# Designing a minibinder against an insect acylphosphatase

A phenylalanine sits in a loop of this acylphosphatase from Endopterygota, just before a helix carrying an arginine and a lysine. The site therefore offers a binder an aromatic ring with positive charges close by. All structures and outcomes described here come from computation, and none from experiment.

Target sequence: MSTKQIFSLDFEVFGKVQGVFFRKHTEKQAKLLGLRGWCMNTSQGTVRGQMEGALDKVNEMKFWLQSKGSPKSRIDKAVFSEMKEIPDYSFNAFTIKH

Starting binder, a 79-residue minibinder: PPILTLEEAEKVSDAYGNLIEDGLADEETFNRFKETVKNRFTFEAAKKILKDYEEMGEPELKDTIKFLRKEVAKLEAAQ

Predicted complex (target, then binder):
């Protein structure tokens, strides 16, 4: 059993999530949890991305994306890929993609 | 130009907010936003957008909030 397990997960968040600093707050929260990855606005009005980190921190971030978000956001739903264990990080930080 | 519904004004503010968040809102962008608010927002839309921006609490919105406060006050006096 690995003593250092890294999990990867894709996400997409639906609702009032553009123009409300959702990506900025997602980046801040991910950094606080020690997660790496990225997020971006889509042309469909959603925010999508990928996160990597420890299982408990990925689960905390899932809850935040489902239930909290930025101050004036409204989260209608968050959709997640199947979680995948990965051997090493793919990213060196959490960034906002344009 | 036609007066915007609240929903349409929120779409304008969402698009503008994205540019602010990305650091892409230059002086021309801010001037176009201000012109749109002055010419096309109802009093109710301006009030709601101002309240939303104040509640977001983002320093990037400081000048926009200052403009909206002035515009809302002007529109209120005209009621």
């Amino acid at each position: 059993m690995s003593t250092k397990q890294i999990f990867s997960l894709d996400f997409e968040v639906f609702g009032k999530v553009q123009g409300v600093f959702f990506r900025k707050h997602t980046e801040k929260q991910a950094k606080l949890l020690g997660l790496r990855g990225w997020c971006m606005n889509t042309s469909q009005g959603t925010v999508r991305g990928q996160m990597e980190g420890a299982l408990d921190k990925v689960n905390e971030m899932k809850f935040w994306l489902q239930s909290k978000g930025s101050p004036k956001s409204r989260i209608d739903k968050a959709v997640f890929s199947e979680m995948k264990e990965i051997p090493d990080y793919s990213f060196n930080a959490f960034t906002i993609k344009h | 130009p036609p007066i915007l519904t609240l929903e349409e004004a929120e779409k304008v503010s969402d698009a503008y907010g994205n540019l602010i968040e990305d650091g892409l809102a230059d002086e021309e962008t801010f001037n176009r936003f201000k012109e749109t608010v002055k010419n096309r927002f109802t009093f109710e839309a301006a009030k709601k957008i101002l309240k939303d921006y104040e509640e977001m609490g983002e320093p990037e919105l400081k000048d926009t909030i200052k403009f909206l406060r002035k515009e809302v006050a002007k529109l209120e006096a005209a009621q």

That ring is the target's Phe21, and binder residues Ile20, Glu21, Met56, Glu58 and Leu61 initially gather around it. Each design mutates the binder and is compared with the reference, the best design so far.

## The binder's loop and neighbouring helices

The predicted verdict on Asp14Phe with Glu58Tyr is greatly reduced binding. In the reference, Asp14 on helix 1 forms a salt bridge with the target's Lys16. Glu58, in a loop, rests against the target's Phe21, pairs with Lys24 and hydrogen-bonds to His25. Both mutations replace a carboxylate with a ring, but the variant cannot be placed reliably and their effects cannot be separated.

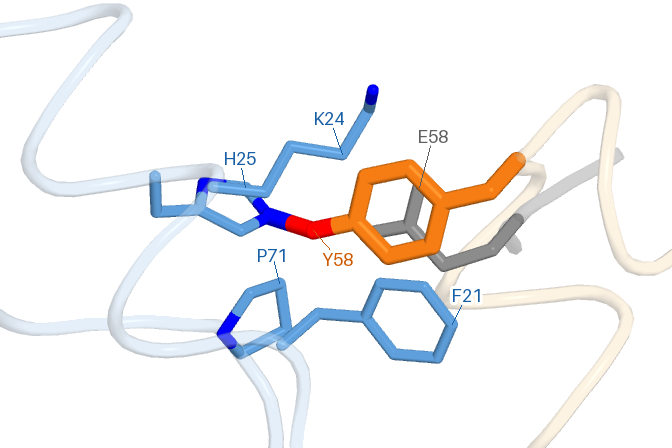
Glu58Tyr near the target's Phe21, Lys24 and His25, with the old side chain gray, the new one orange and target residues blue. Throughout, dashed lines are the polar contacts of just the one model drawn; the discussion ignores those that don't recur across predictions.

If we introduce Lys74Arg, we see essentially steady binding in the model. This helix 4 position makes no persistent target contact with either side chain, and the charge stays the same.

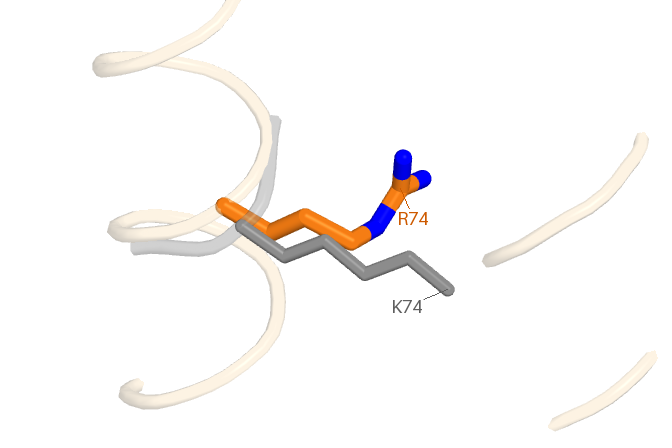
Lys74Arg, with no target residue near enough to draw.

Modeling suggests that, upon Glu58Tyr alone, the binder loses much of its affinity. Again no reliable complex emerges, so this mutation is damaging even with Asp14 intact. Tyrosine cannot replace the salt bridge to the target's Lys24, and its bulk may also fit poorly.

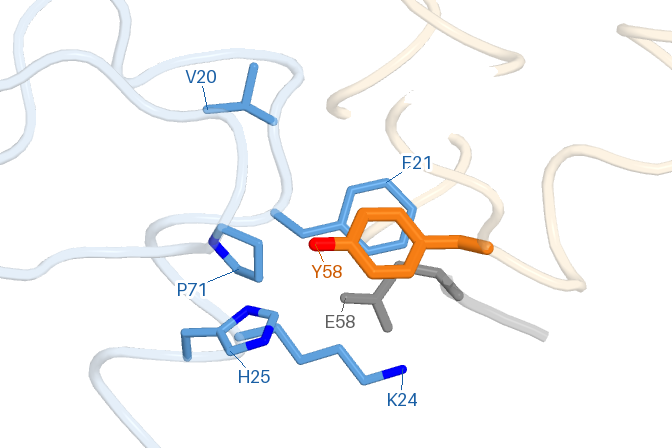
Glu58Tyr beside the target's Phe21, Lys24 and His25.

With Glu21Ala and Glu58Phe, the binder's predicted hold loosens sharply. Glu21, on helix 1, normally pairs with the target's Arg23 and hydrogen-bonds to the backbone of Phe21, Arg23 and Lys24. Both new side chains still lie against the target's Phe21 and Lys24, but the polar bonds of both glutamates vanish. The binder shifts, and its Asp14 trades the target's Lys16 for Lys72. Nonpolar contact apparently cannot make up the loss.

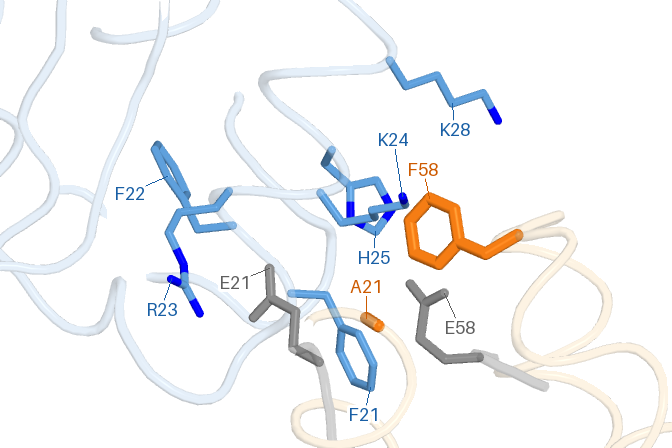
Glu21Ala and Glu58Phe with the target's Phe21, Arg23, Lys24 and His25.

The computed verdict on Ile20Arg with Glu58Val is much weaker binding. On helix 1, Arg20 only grazes the target's Phe21, where isoleucine sat against it. Val58 keeps contact with that ring but loses the bonds to Lys24 and His25. Both mutations also make the binder more positive, which probably suits this basic site poorly.

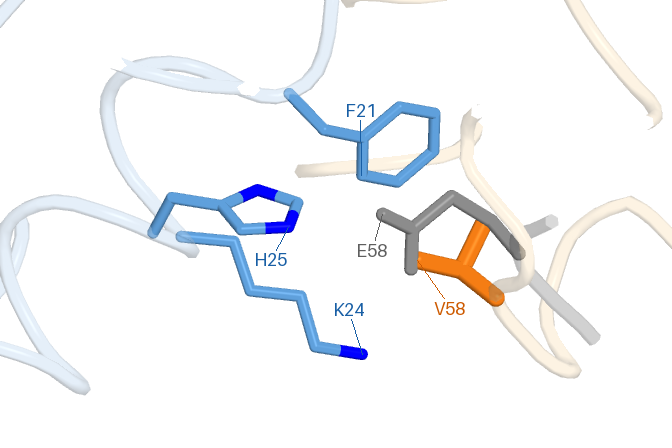
Glu58Val near the target's Phe21, Lys24 and His25.

## Helix 1 along the target's loop

If we introduce Asn18Asp, predicted binding stays about level. Like asparagine, Asp18 touches the target's Gln18 and hydrogen-bonds to Asn41 and the Gly19 backbone. It adds a salt bridge with the target's Arg23, yet brings no clear gain, perhaps because a charged group costs more to remove from water.

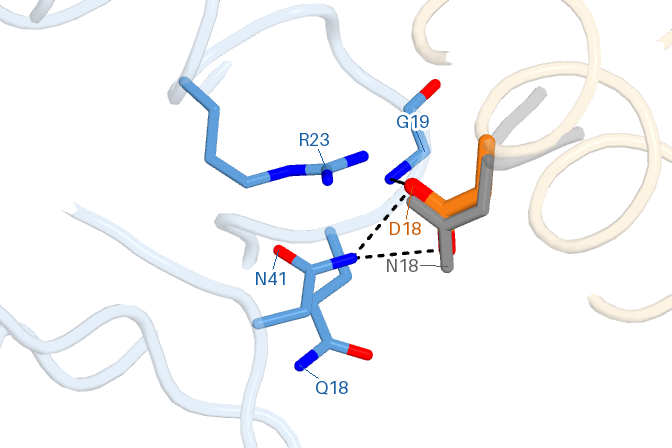
Asn18Asp among the target's Gln18, Gly19, Arg23 and Asn41.

Modeling suggests that, upon Asn18Phe, the binder loses affinity. The ring still touches the target's Gln18 but cannot hydrogen-bond to Gly19 or Asn41. The binder's Glu21 also exchanges its backbone bond to the target's Lys24 for one to Gly19. Position 18 appears to need a small polar group.

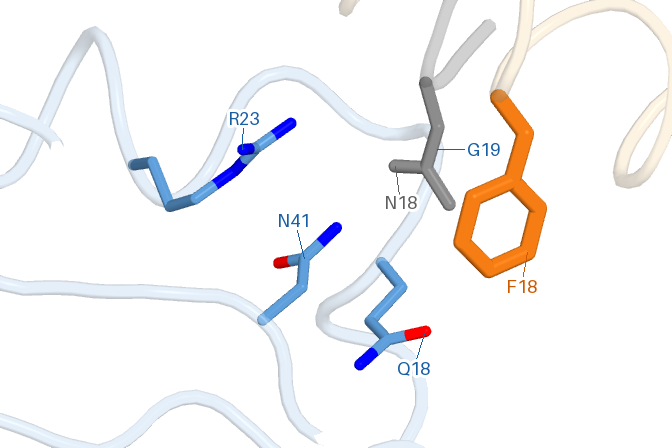
Asn18Phe among the target's Gln18, Gly19, Arg23 and Asn41.

With Glu21Lys, the modelled hold loosens greatly, and no dependable binding position is found. Glutamate meets the target's Arg23 and the backbone at the start of a helix, where free NH groups and the helix dipole welcome negative charge. Lysine would present the opposite charge to both.

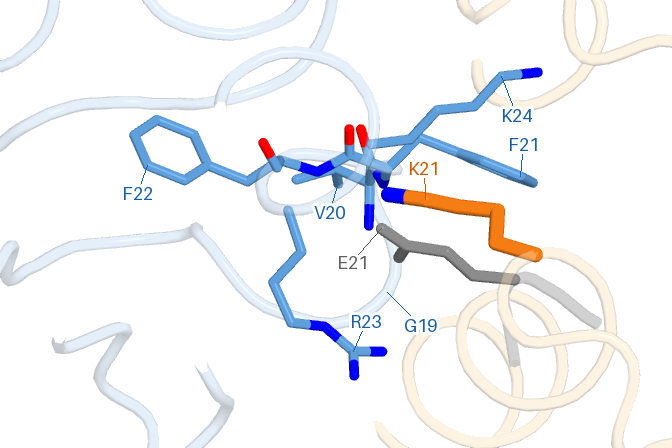
Glu21Lys, laid onto the earlier design's pose, near the target's Phe21, Arg23 and Lys24.

The predicted verdict on Gly17Val is greatly improved binding. Glycine only brushes the target's Gly19, whereas valine settles against both Gly19 and Phe21. The binder's Asp14 now reaches Gly19 too, although Asn18 loses contact with the target's Gln18 and Glu21 loses its backbone bond to Phe21. Valine probably fills an empty space with nonpolar surface while sparing the salt bridges. This design becomes the reference.

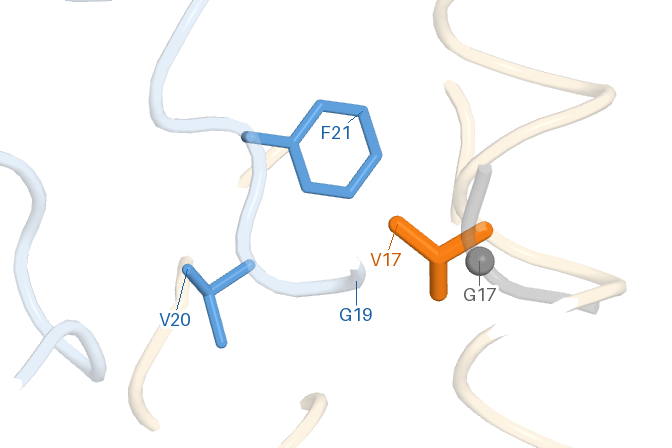
Gly17Val beside the target's Gly19, Val20 and Phe21.

## Helix 2

If we introduce Glu28Lys, we expect little change in binding. Neither side chain at this helix 2 position keeps contact with the target, which likely explains why a charge reversal is tolerated here.

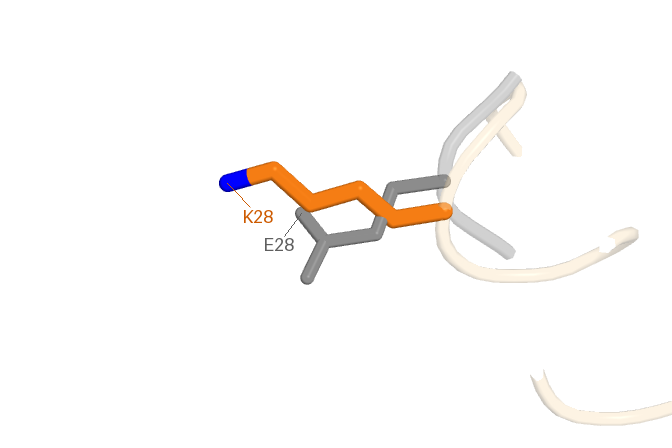
Glu28Lys, with no target residue close enough to show.

## Around the target's Phe21 and Arg23

Modeling suggests that, upon Glu21Tyr, the binder loses a great deal of affinity. Tyrosine keeps glutamate's packing against the target's Phe21, Arg23 and Lys24, reaches Ile96 and hydrogen-bonds to Glu27. However, the salt bridge and backbone bonds disappear. The binder's Ile20 also leaves the target's Phe21, while Glu60 gains contact with it. Touching more residues seems a poor substitute for a well-placed carboxylate.

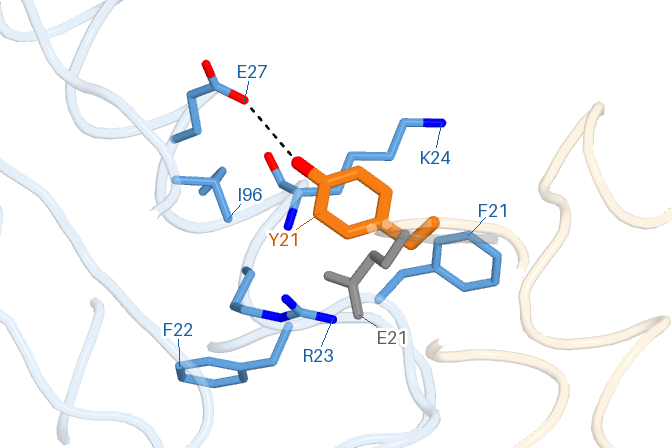
Glu21Tyr with the target's Phe21, Arg23, Lys24, Glu27 and Ile96.

With Asn18Asp and Ile20Phe, the predicted hold tightens. Asp18 keeps the hydrogen bonds to the target's Gly19 and Asn41 and adds the salt bridge to Arg23. Phe20 takes over isoleucine's contact with the target's Phe21, now ring against ring. Asn18Asp was neutral earlier, but neither mutation is tested alone alongside Val17, so the credit belongs to the pair. Both join Val17 in the new reference.

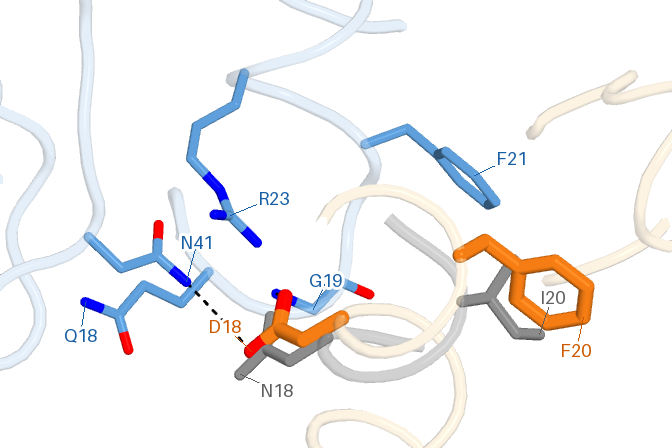
Asn18Asp and Ile20Phe with the target's Gly19, Phe21, Arg23 and Asn41.

The computed verdict on Glu21Ala is reduced binding. Alanine still touches the target's Phe21 but gives up the packing and backbone bonds with Arg23 and Lys24, along with the salt bridge. Made alone, this mutation shows that glutamate contributes to the current reference.

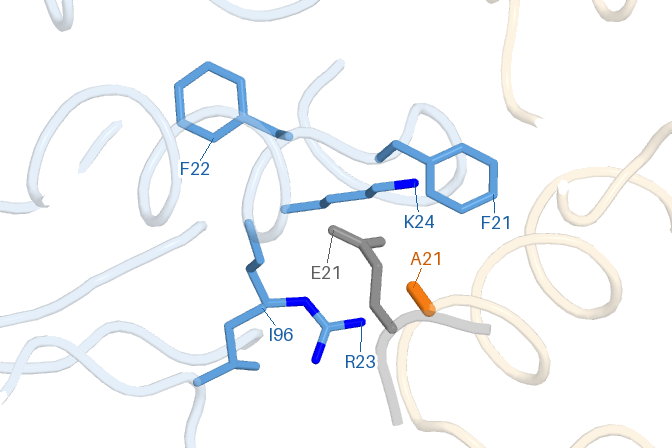
Glu21Ala near the target's Phe21, Arg23 and Lys24.

If we introduce Glu21Ala with Glu58Asp, we see looser binding in the model. Ala21 makes only glancing contacts in place of glutamate's network. Asp58 preserves the packing on the target's Phe21 and Lys24 and the salt bridge to Lys24, but misses His25. The setback is broadly like that of Glu21Ala alone, suggesting that the shorter acid does most of the job at position 58.

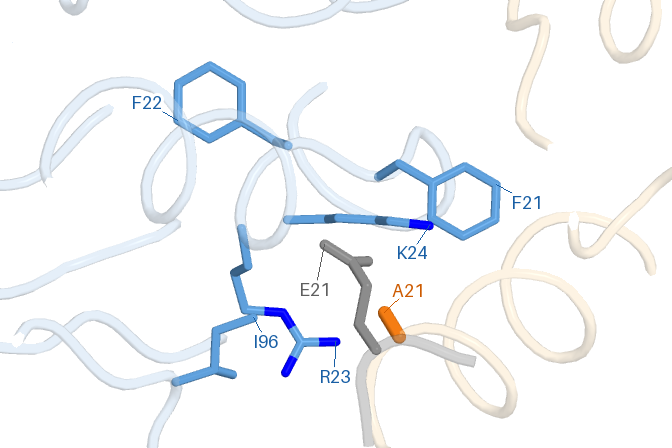
Glu21Ala beside the target's Phe21, Arg23, Lys24 and Ile96.

Modeling suggests that, upon Phe20Leu with Glu21Ala, the binder roughly retains its affinity. Leu20 loses steady contact with the target, and Ala21 touches only the target's Phe21, against which the binder's Glu60 now also rests. These contacts do not explain why the pair fares better than Glu21Ala alone. With no gain, the reference stays.

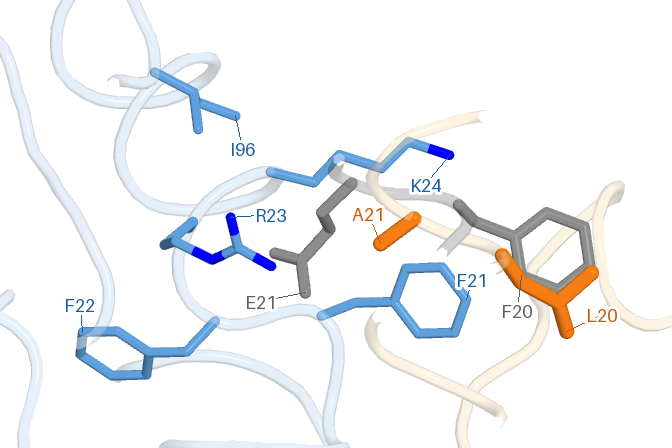
Phe20Leu and Glu21Ala with the target's Phe21, Arg23 and Lys24.

With Phe20Met and Glu21Asp, the modelled hold loosens. Met20 still lies against the target's Phe21. Asp21 keeps the salt bridge to Arg23 and the backbone bond to Lys24, but loses the backbone bond to Arg23 and the packing on Lys24. The shorter acid, the missing ring or both could be responsible.

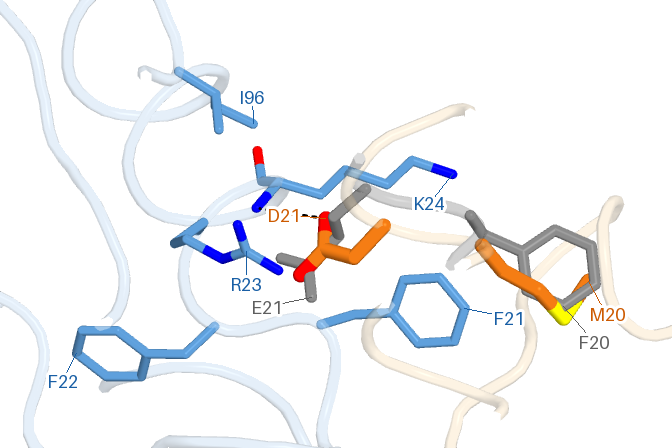
Phe20Met and Glu21Asp with the target's Phe21, Arg23 and Lys24.

The predicted verdict on Asp18Trp with Glu21Ala is greatly reduced binding. Trp18 leans on the target's Gln18 and Gly19 without aspartate's hydrogen bonds, while Ala21 touches Gly19 and Phe21 and bonds to Arg23 through its own backbone. Both positions lose their salt bridges to Arg23. The binder shifts, pulling its Asp14 off the target's Lys16 and Gly19, and its Val17 off Gly19. The loss exceeds that of Glu21Ala alone, consistent with position 18 disfavoring bulky rings.

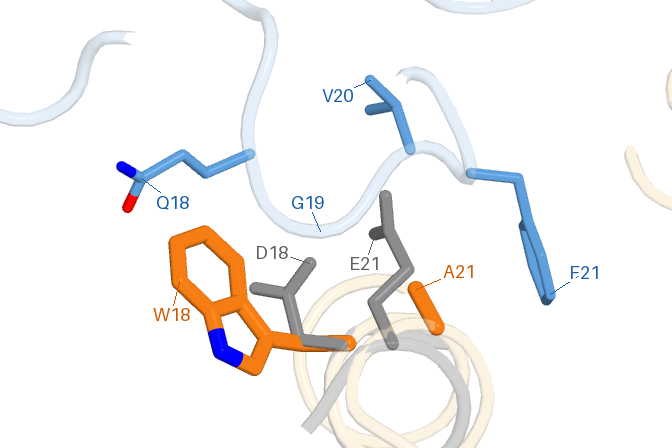
Asp18Trp and Glu21Ala near the target's Gln18, Gly19 and Phe21, with the old binder laid onto the new pose.

## The whole interface

The best design carries Gly17Val, Asn18Asp and Ile20Phe. It is predicted to bind far better than the starting binder, with a confidently modelled interface.

Final sequence: PPILTLEEAEKVSDAYVDLFEDGLADEETFNRFKETVKNRFTFEAAKKILKDYEEMGEPELKDTIKFLRKEVAKLEAAQ

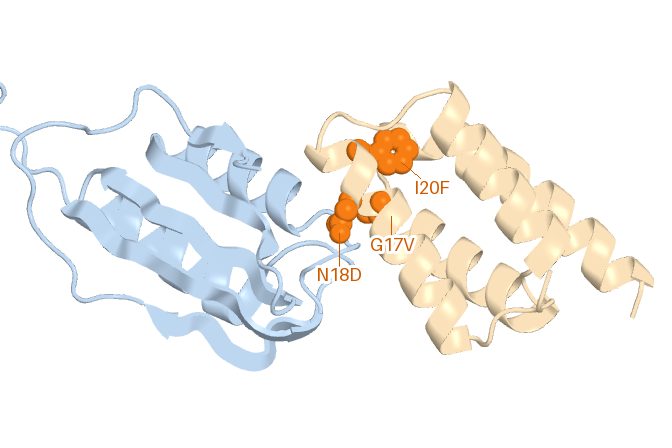
The final complex, with the target pale blue, the binder pale orange and the side chains that differ from the start as orange spheres.

The predictions favor nonpolar cover for the target's Phe21, surrounded by acids. Valine at binder position 17 gives the clearest gain. Phe20, Met56 and Leu61 also meet the ring, although position 20 can take leucine when paired with Ala21.

The binder's polar positions favor asparagine or aspartate at 18, facing the target's Gly19 and Asn41; glutamate at 21, facing Arg23 and the nearby backbone; and an acid at 58, facing Lys24. Further salt bridges, not tested individually, join binder Asp14, Asp22 and Glu60 to the target's Lys16, Arg23 and Lys24 respectively, and binder Asp52 and Glu55 to Lys72.

The predictions argue against aromatic side chains at binder positions 18, 21 and 58, and against positive charge at 21. They favor filling space beside the target's ring while keeping the polar bonds around it.